Side-chain swaps in a minibinder against a capsid protein

The target is a capsid protein, or possibly one domain of it: MDFLERLVDEVNSIDRLPIRCEPGYLGEAESFVVYPIPGSRVVNEYYNGVKDQQLNYEFAMKSKIPGNIHNTLWVVQNALEQIESINSNDGSFEFDELIITNKPFINQADSQGWFVFLLDIQAKITTFNKESVKNG

The starting binder is a minibinder of 63 residues: SREELEREREFLIMMIEQVEEQLEERRENSDDDDSEEEREIIADLEEFLEHLRQMLEKVEEQL

Predicted structure:
Amino acid sequence: MDFLERLVDEVNSIDRLPIRCEPGYLGEAESFVVYPIPGSRVVNEYYNGVKDQQLNYEFAMKSKIPGNIHNTLWVVQNALEQIESINSNDGSFEFDELIITNKPFINQADSQGWFVFLLDIQAKITTFNKESVKNG
Amino acid sequence: SREELEREREFLIMMIEQVEEQLEERRENSDDDDSEEEREIIADLEEFLEHLRQMLEKVEEQL
């Protein structure tokens, strides 16, 4: 199921995005990342193995430069609020909606001048894969 | 567009509130004798806040 990869593709298609979004966790240098967070759940499960899911993700922006932080998070929030679709490359999911569950908030400021801001989202999707023998 | 500028204004106001709350919390805790490192963090947050206020002013001039 390729939702996170397609979400990253959507974010990286934003005009004037100052820094490329990568899936994964913050490193030591300036970076912009997205990763899954707790609270994701199956909302409905059907007899044919189709599932309605809520998936929680967090964007993290780390920088010493205030303009890089606010510009990145502004263009990302603006684009995510207007997102109409995210398409799977292999038909493993169908996109329903994306909501911002926490607008940007400060997570860290340290004595070396690094700031970390977070932005939280929830995606509602339908998945079509069976979880049986082929889960690998 | 005017609606996009109004959303950007609201975004900047929210960011300012976040930094102001962080500053208030840190200034209250400065009595813990973490003087040099905490002072640097507070100064960096004050610079961030000034940046955000300047950007908010620029957006408001366009409205």

The site on the target has a helical part, which includes Pro66, Gly67, Ile69, His70, Leu73, Trp74, Gln77 and Asn78. Beside it lie strands bearing Phe105, Ile106, Ala109, Asp110, Gly113, Phe115 and Phe117, and loops bearing Lys103, Pro104 and Ser111. The binder lays two helices across this surface. Every structure and binding outcome here comes from computation, and nothing has been measured. Each variant makes one swap in the best design so far, which at first is the starting binder.

1. Q: Is swapping Ile41 to Leu, in the binder's second helix, predicted to strengthen binding? A: No, predicted binding weakens sharply. Ile41 rests against the target's Ala109, Asp110 and Ser111. Leucine keeps Ala109 and Asp110 but misses Ser111, and the binder's Gln22 loses touch with the target's Ile106. Leucine has the same atoms as isoleucine but branches farther from the backbone, so this spot appears to select for shape as well as hydrophobicity.

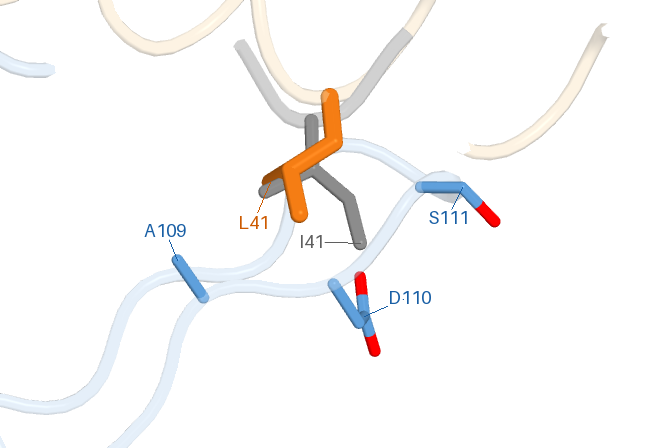
Ile41 to Leu, with the old side chain in gray, the new one in orange, and the target's Ala109, Asp110 and Ser111 in blue. Throughout, dashed lines are the polar contacts of just the one model drawn; the text follows the consensus of the predictions, so the two can differ.

2. Q: Gain, loss or no change in predicted binding from Phe48 to Tyr, in the second helix? A: A large loss. Phe48 sits among the target's Pro66, Ile69, Phe115 and Phe117, a thoroughly nonpolar group. Tyrosine retains only Pro66 and Phe117. Nearby, the binder's His51 loses its contact with the target's Gly67 and its hydrogen bond to His70. The added hydroxyl probably finds neither room nor a polar partner, and displaces the ring.

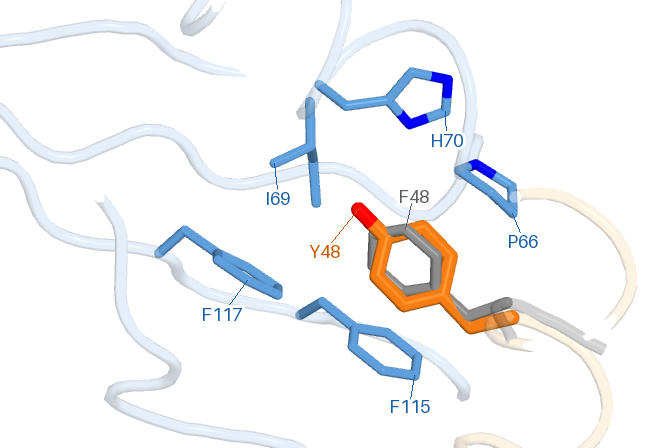
Phe48 to Tyr, with the target's Pro66, Ile69, His70, Phe115 and Phe117.

3. Q: What is the expected affinity change for Phe11 to Val, in the first helix? A: A large decrease. Phe11 touches the target's Leu73, Trp74, Gln77 and Pro104, bridging the helical part of the site and a loop. With valine the complex cannot be modelled with confidence, so there are no new contacts to read. A likely explanation is that the small side chain cannot fill the space the ring occupies.

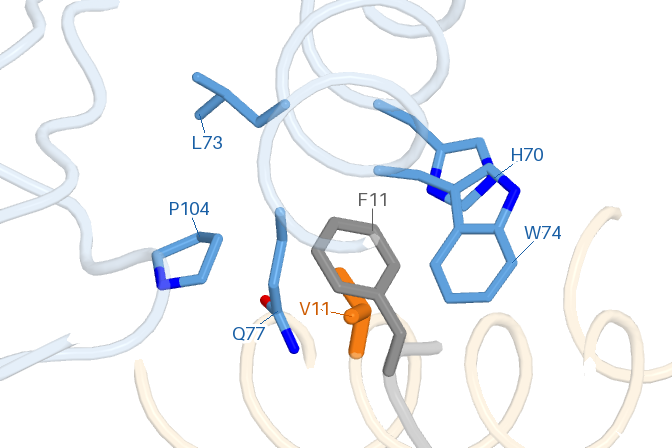
Phe11 to Val, with the target's His70, Leu73, Trp74, Gln77 and Pro104.

4. Q: Which is predicted to bind more tightly, the best design so far or the variant with Arg26 to Trp, in the first helix? A: The best design so far, by a wide margin. Arg26 donates a hydrogen bond to the backbone of the target's Ala109, whereas tryptophan only grazes that residue. Arginine carries its donors on a long, flexible arm, and the rigid indole presumably cannot reach the same spot.

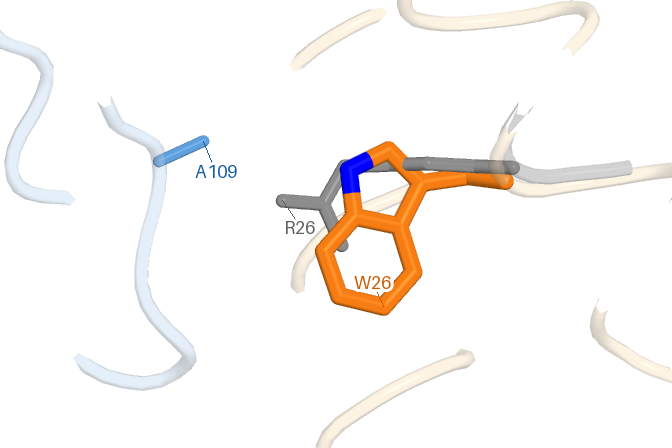
Arg26 to Trp, with the target's Ala109.

5. Q: What happens to modelled binding when the binder carries Gln18 to Thr, in the first helix? A: It probably deteriorates a great deal. Gln18 lies against the target's Phe105. Threonine touches both Phe105 and Ile106, but the binder's Met14 comes away from the target's Pro104. That trade does not readily explain so large a drop. Threonine is shorter and less comfortable in a helix, which may contribute.

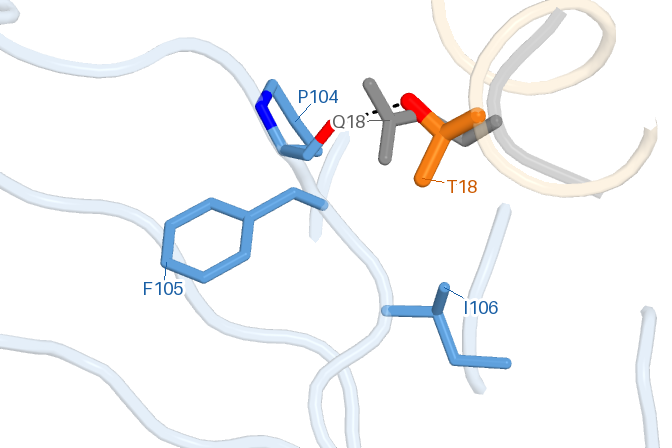
Gln18 to Thr, with the target's Pro104, Phe105 and Ile106.

6. Q: Does Glu8 to Met, in the first helix, bring about stronger predicted binding? A: No, it roughly matches the best design so far, and the swap is not kept. Glutamate and methionine both lie against the target's Trp74. Each has an unbranched stem that can rest on an aromatic ring, which suggests that this contact does not depend on the negative charge.

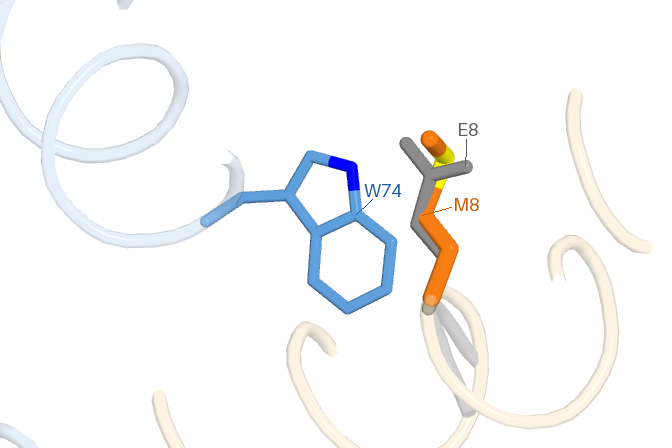
Glu8 to Met, with the target's Trp74.

7. Q: Gain, loss or no change in computed binding from Leu12 to Trp, in the first helix? A: A heavy loss. Leu12 touches the target's His70, which the binder's Met15, His51, Leu52 and Met55 also surround. The tryptophan variant yields no trustworthy model of the complex. Crowding by the bulky indole is a reasonable guess, though no contacts are available to confirm it.

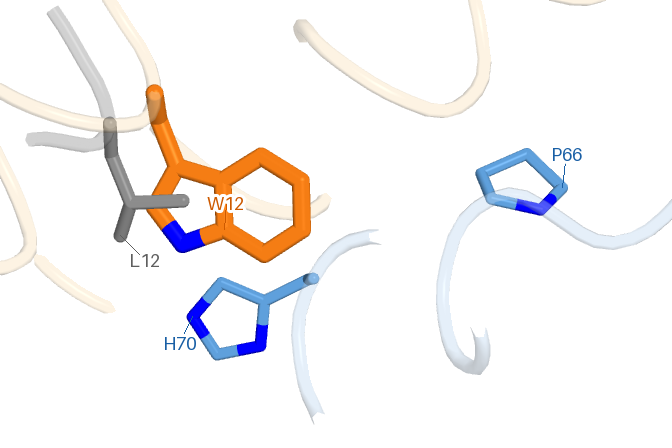
Leu12 to Trp, with the target's Pro66 and His70.

8. Q: What affinity change is expected for Glu8 to Trp, in the first helix? A: A decrease. Tryptophan keeps glutamate's contact with the target's Trp74 and also reaches His70, while the binder's His51 loses the target's Gly67. Since methionine is tolerated here, losing the charge is unlikely to be the cause. More plausibly, the broad ring nudges the way the binder sits around His70.

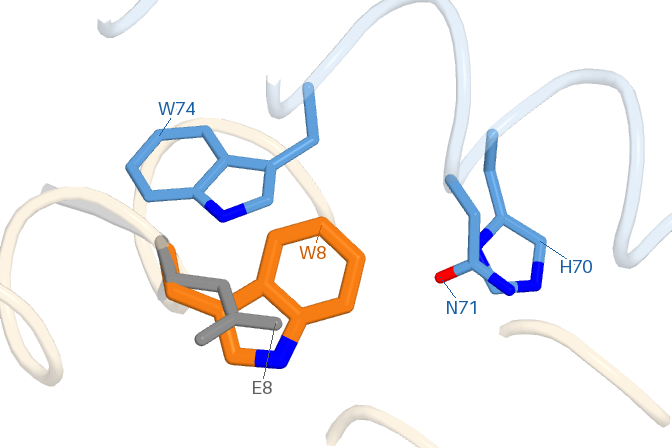
Glu8 to Trp, with the target's His70, Asn71 and Trp74.

9. Q: Compare the best design so far with the variant carrying Glu40 to Thr, in the second helix: which is predicted to bind more tightly? A: The Thr40 variant, which becomes the best design so far. Both side chains merely brush the target's Ser111, so the contacts do not explain the gain. One possibility is that removing a negative charge helps near the target's acidic Asp110. The following variants all carry Thr40.

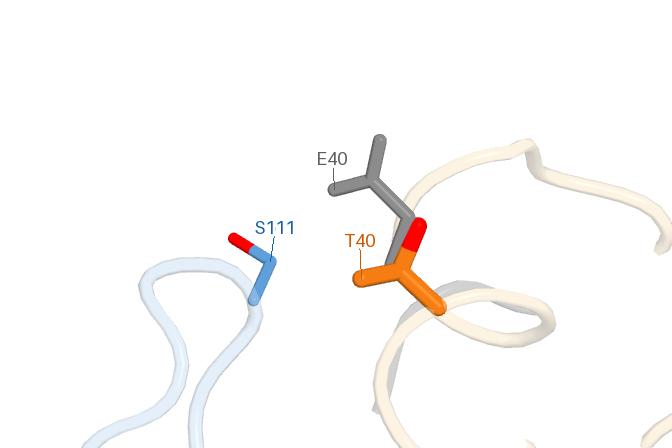
Glu40 to Thr, with the target's Ser111.

10. Q: What happens to predicted binding with Leu45 to Ser, in the second helix? A: It probably falls steeply. Leu45 presses against the target's Phe115, which serine hardly reaches. Contacts shift farther away too. The binder's Glu8 and Leu12 pick up the target's His70 and Met55 picks up Gly67, but Leu52 leaves His70, and His51 loses both Gly67 and its hydrogen bond to His70. The small polar side chain seems to leave a gap over Phe115 that lets the binder settle differently.

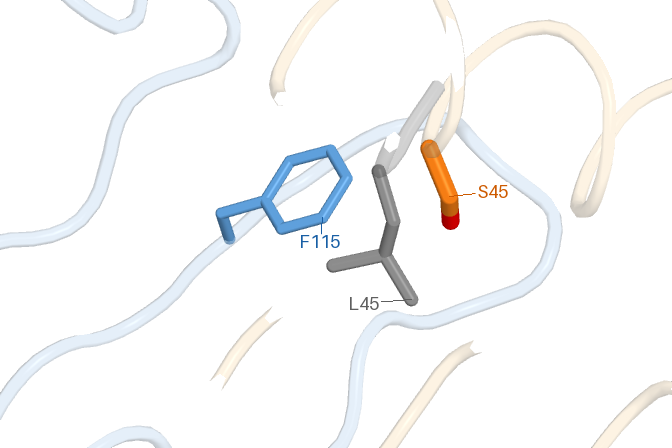
Leu45 to Ser, with the target's Phe115.

11. Q: Is Asp44 to Val, in the second helix, expected to tighten binding? A: No, predicted binding stays about the same, and Asp44 remains. In the best design so far, aspartate only skims the target's Asp110, Gly113 and Phe115. Valine makes firmer contact with Gly113 and Phe115. The binder's Leu12 gains the target's His70 and Thr40 gains Ser111, while His51 loses Gly67. Position 44 appears to lie at the rim, where closer packing earns little.

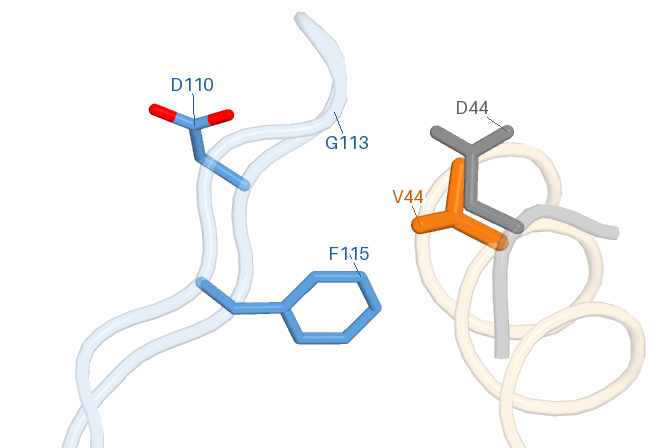
Asp44 to Val, with the target's Asp110, Gly113 and Phe115.

12. Q: Gain, loss or no change in modelled binding from Ile41 to Lys, in the second helix? A: A large loss. Where isoleucine nestles against the target's Ala109, Asp110 and Ser111, lysine makes only glancing contact with Ala109 and Asp110. The binder's His51 also loses its hydrogen bond to the target's His70. New contacts from the binder's Leu12 to His70 and Asp44 to Phe115, and a hydrogen bond from Glu4 to Asn78, do not compensate. A positive charge beside Asp110 might look attractive, but as with leucine, the loss of isoleucine's fit seems to dominate.

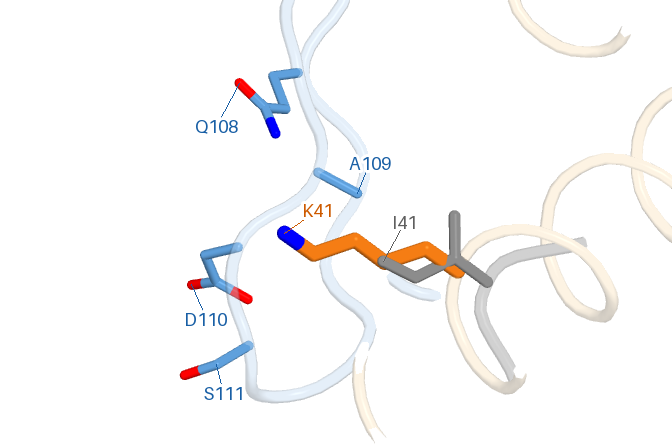
Ile41 to Lys, with the target's Gln108, Ala109, Asp110 and Ser111.

13. Q: What is the expected affinity change for Ile41 to Leu, now with Thr40 next door? A: A large decrease. Leucine again holds the target's Ala109 and Asp110 and lets go of Ser111. The binder's Leu12 gains the target's His70 and Asp44 gains Phe115, to no avail. Every replacement tried at position 41 gives up Ser111, which supports the idea that isoleucine's branching suits this turn of the target's chain.

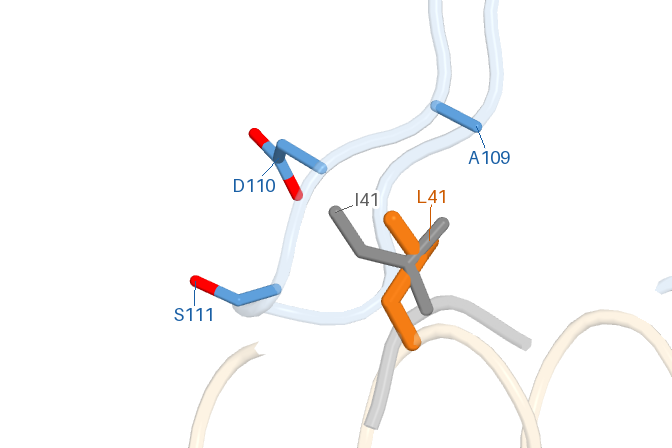
Ile41 to Leu in the Thr40 design, with the target's Ala109, Asp110 and Ser111.

14. Q: Which has the tighter predicted binding, the variant with Phe11 to Leu, in the first helix, or the best design so far? A: The best design so far, by a long way. Here Phe11 touches the target's His70 as well as Leu73, Trp74, Gln77 and Pro104. Leucine, like valine, leaves the binder without a reliable placement. Even a larger aliphatic group falls short, so the breadth and flatness of the aromatic ring probably matter.

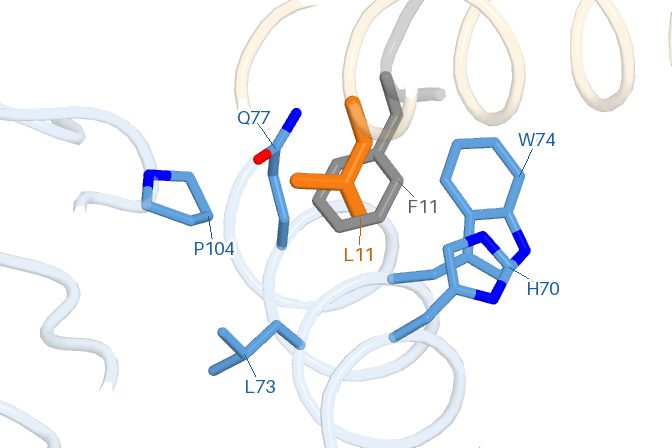
Phe11 to Leu, with the target's His70, Leu73, Trp74, Gln77 and Pro104.

15. Q: What happens to computed binding when the binder carries His51 to Tyr, in the second helix? A: It probably improves, and this variant becomes the best design so far. Tyrosine preserves histidine's contacts with the target's Pro66, Gly67 and His70, including a hydrogen bond to His70. Around that histidine, the binder's Glu8 gains a hydrogen bond and Leu12 gains a contact, while Met15 and Leu52 lose theirs. The larger ring may cover this patch better while still offering a polar group, and the new bond from Glu8 may help too.

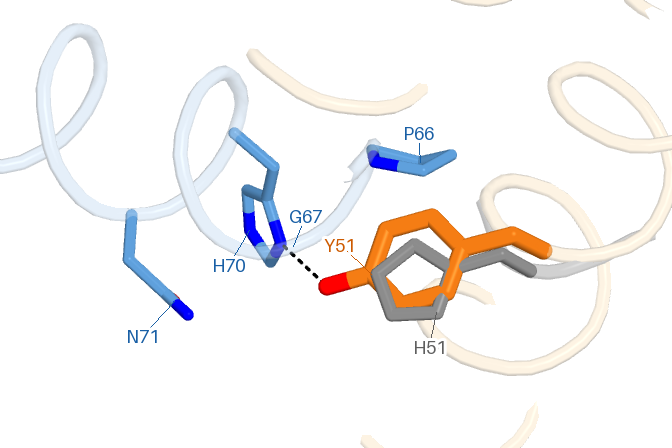
His51 to Tyr, with the target's Pro66, Gly67, His70 and Asn71.

16. Q: Does Asp44 to Tyr, in the second helix of the design with Thr40 and Tyr51, give stronger predicted binding? A: No, it is about level, and the swap is not kept. Aspartate lightly brushes the target's Gly113 and Phe115. Tyrosine lies along Ser111, Gln112 and Gly113, and the binder's Thr40 closes on Ser111. As with valine, added contact brings no computed benefit, consistent with a tolerant position at the edge.

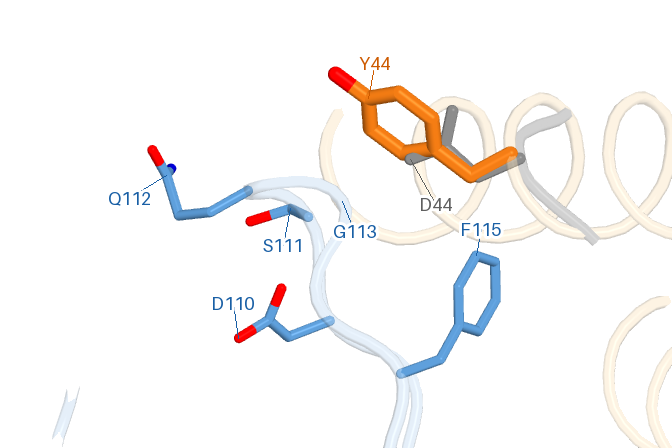
Asp44 to Tyr, with the target's Asp110, Ser111, Gln112, Gly113 and Phe115.

The best design overall carries Glu40 to Thr and His51 to Tyr. Its interface is modelled with confidence, and it is predicted to bind far better than the starting binder. Its sequence is: SREELEREREFLIMMIEQVEEQLEERRENSDDDDSEEERTIIADLEEFLEYLRQMLEKVEEQL

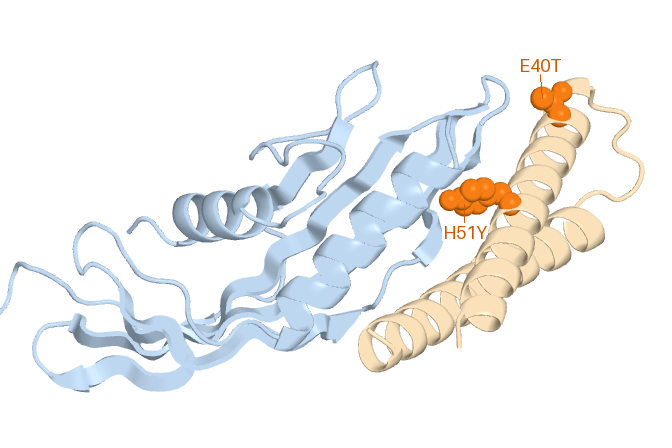
The whole final complex, with the target in pale blue, the binder in pale orange, and the side chains that differ from the start as orange spheres.

What does this target want from a binder? The predictions favor a set of closely fitted nonpolar side chains. The binder's Phe11 spans the target's Leu73, Trp74 and Pro104, and Phe48 occupies the patch formed by Pro66, Ile69, Phe115 and Phe117. Leu45 covers Phe115, Ile41 fits against Ala109 to Ser111, and Leu12 sits beside His70.

Around these, the predictions favor polar groups with the reach to meet a partner. In the final model, the binder's Arg26 bonds to the backbone of the target's Ala109, and Gln18 lies on Phe105 and bonds to the backbone of Ile106. Tyr51 both covers and bonds to His70. Threonine is preferred to glutamate at position 40, for uncertain reasons. Position 44 accepts aspartate, valine or tyrosine, and position 8 accepts glutamate or methionine.

The predictions argue against shrinking Phe11, adding a hydroxyl to Phe48, putting serine at 45 or threonine at 18, replacing Ile41 with leucine or lysine, and placing tryptophan at 8, 12 or 26. In these models, extra contacts alone do not make a better design, and even a conservative swap can be costly where the fit is close.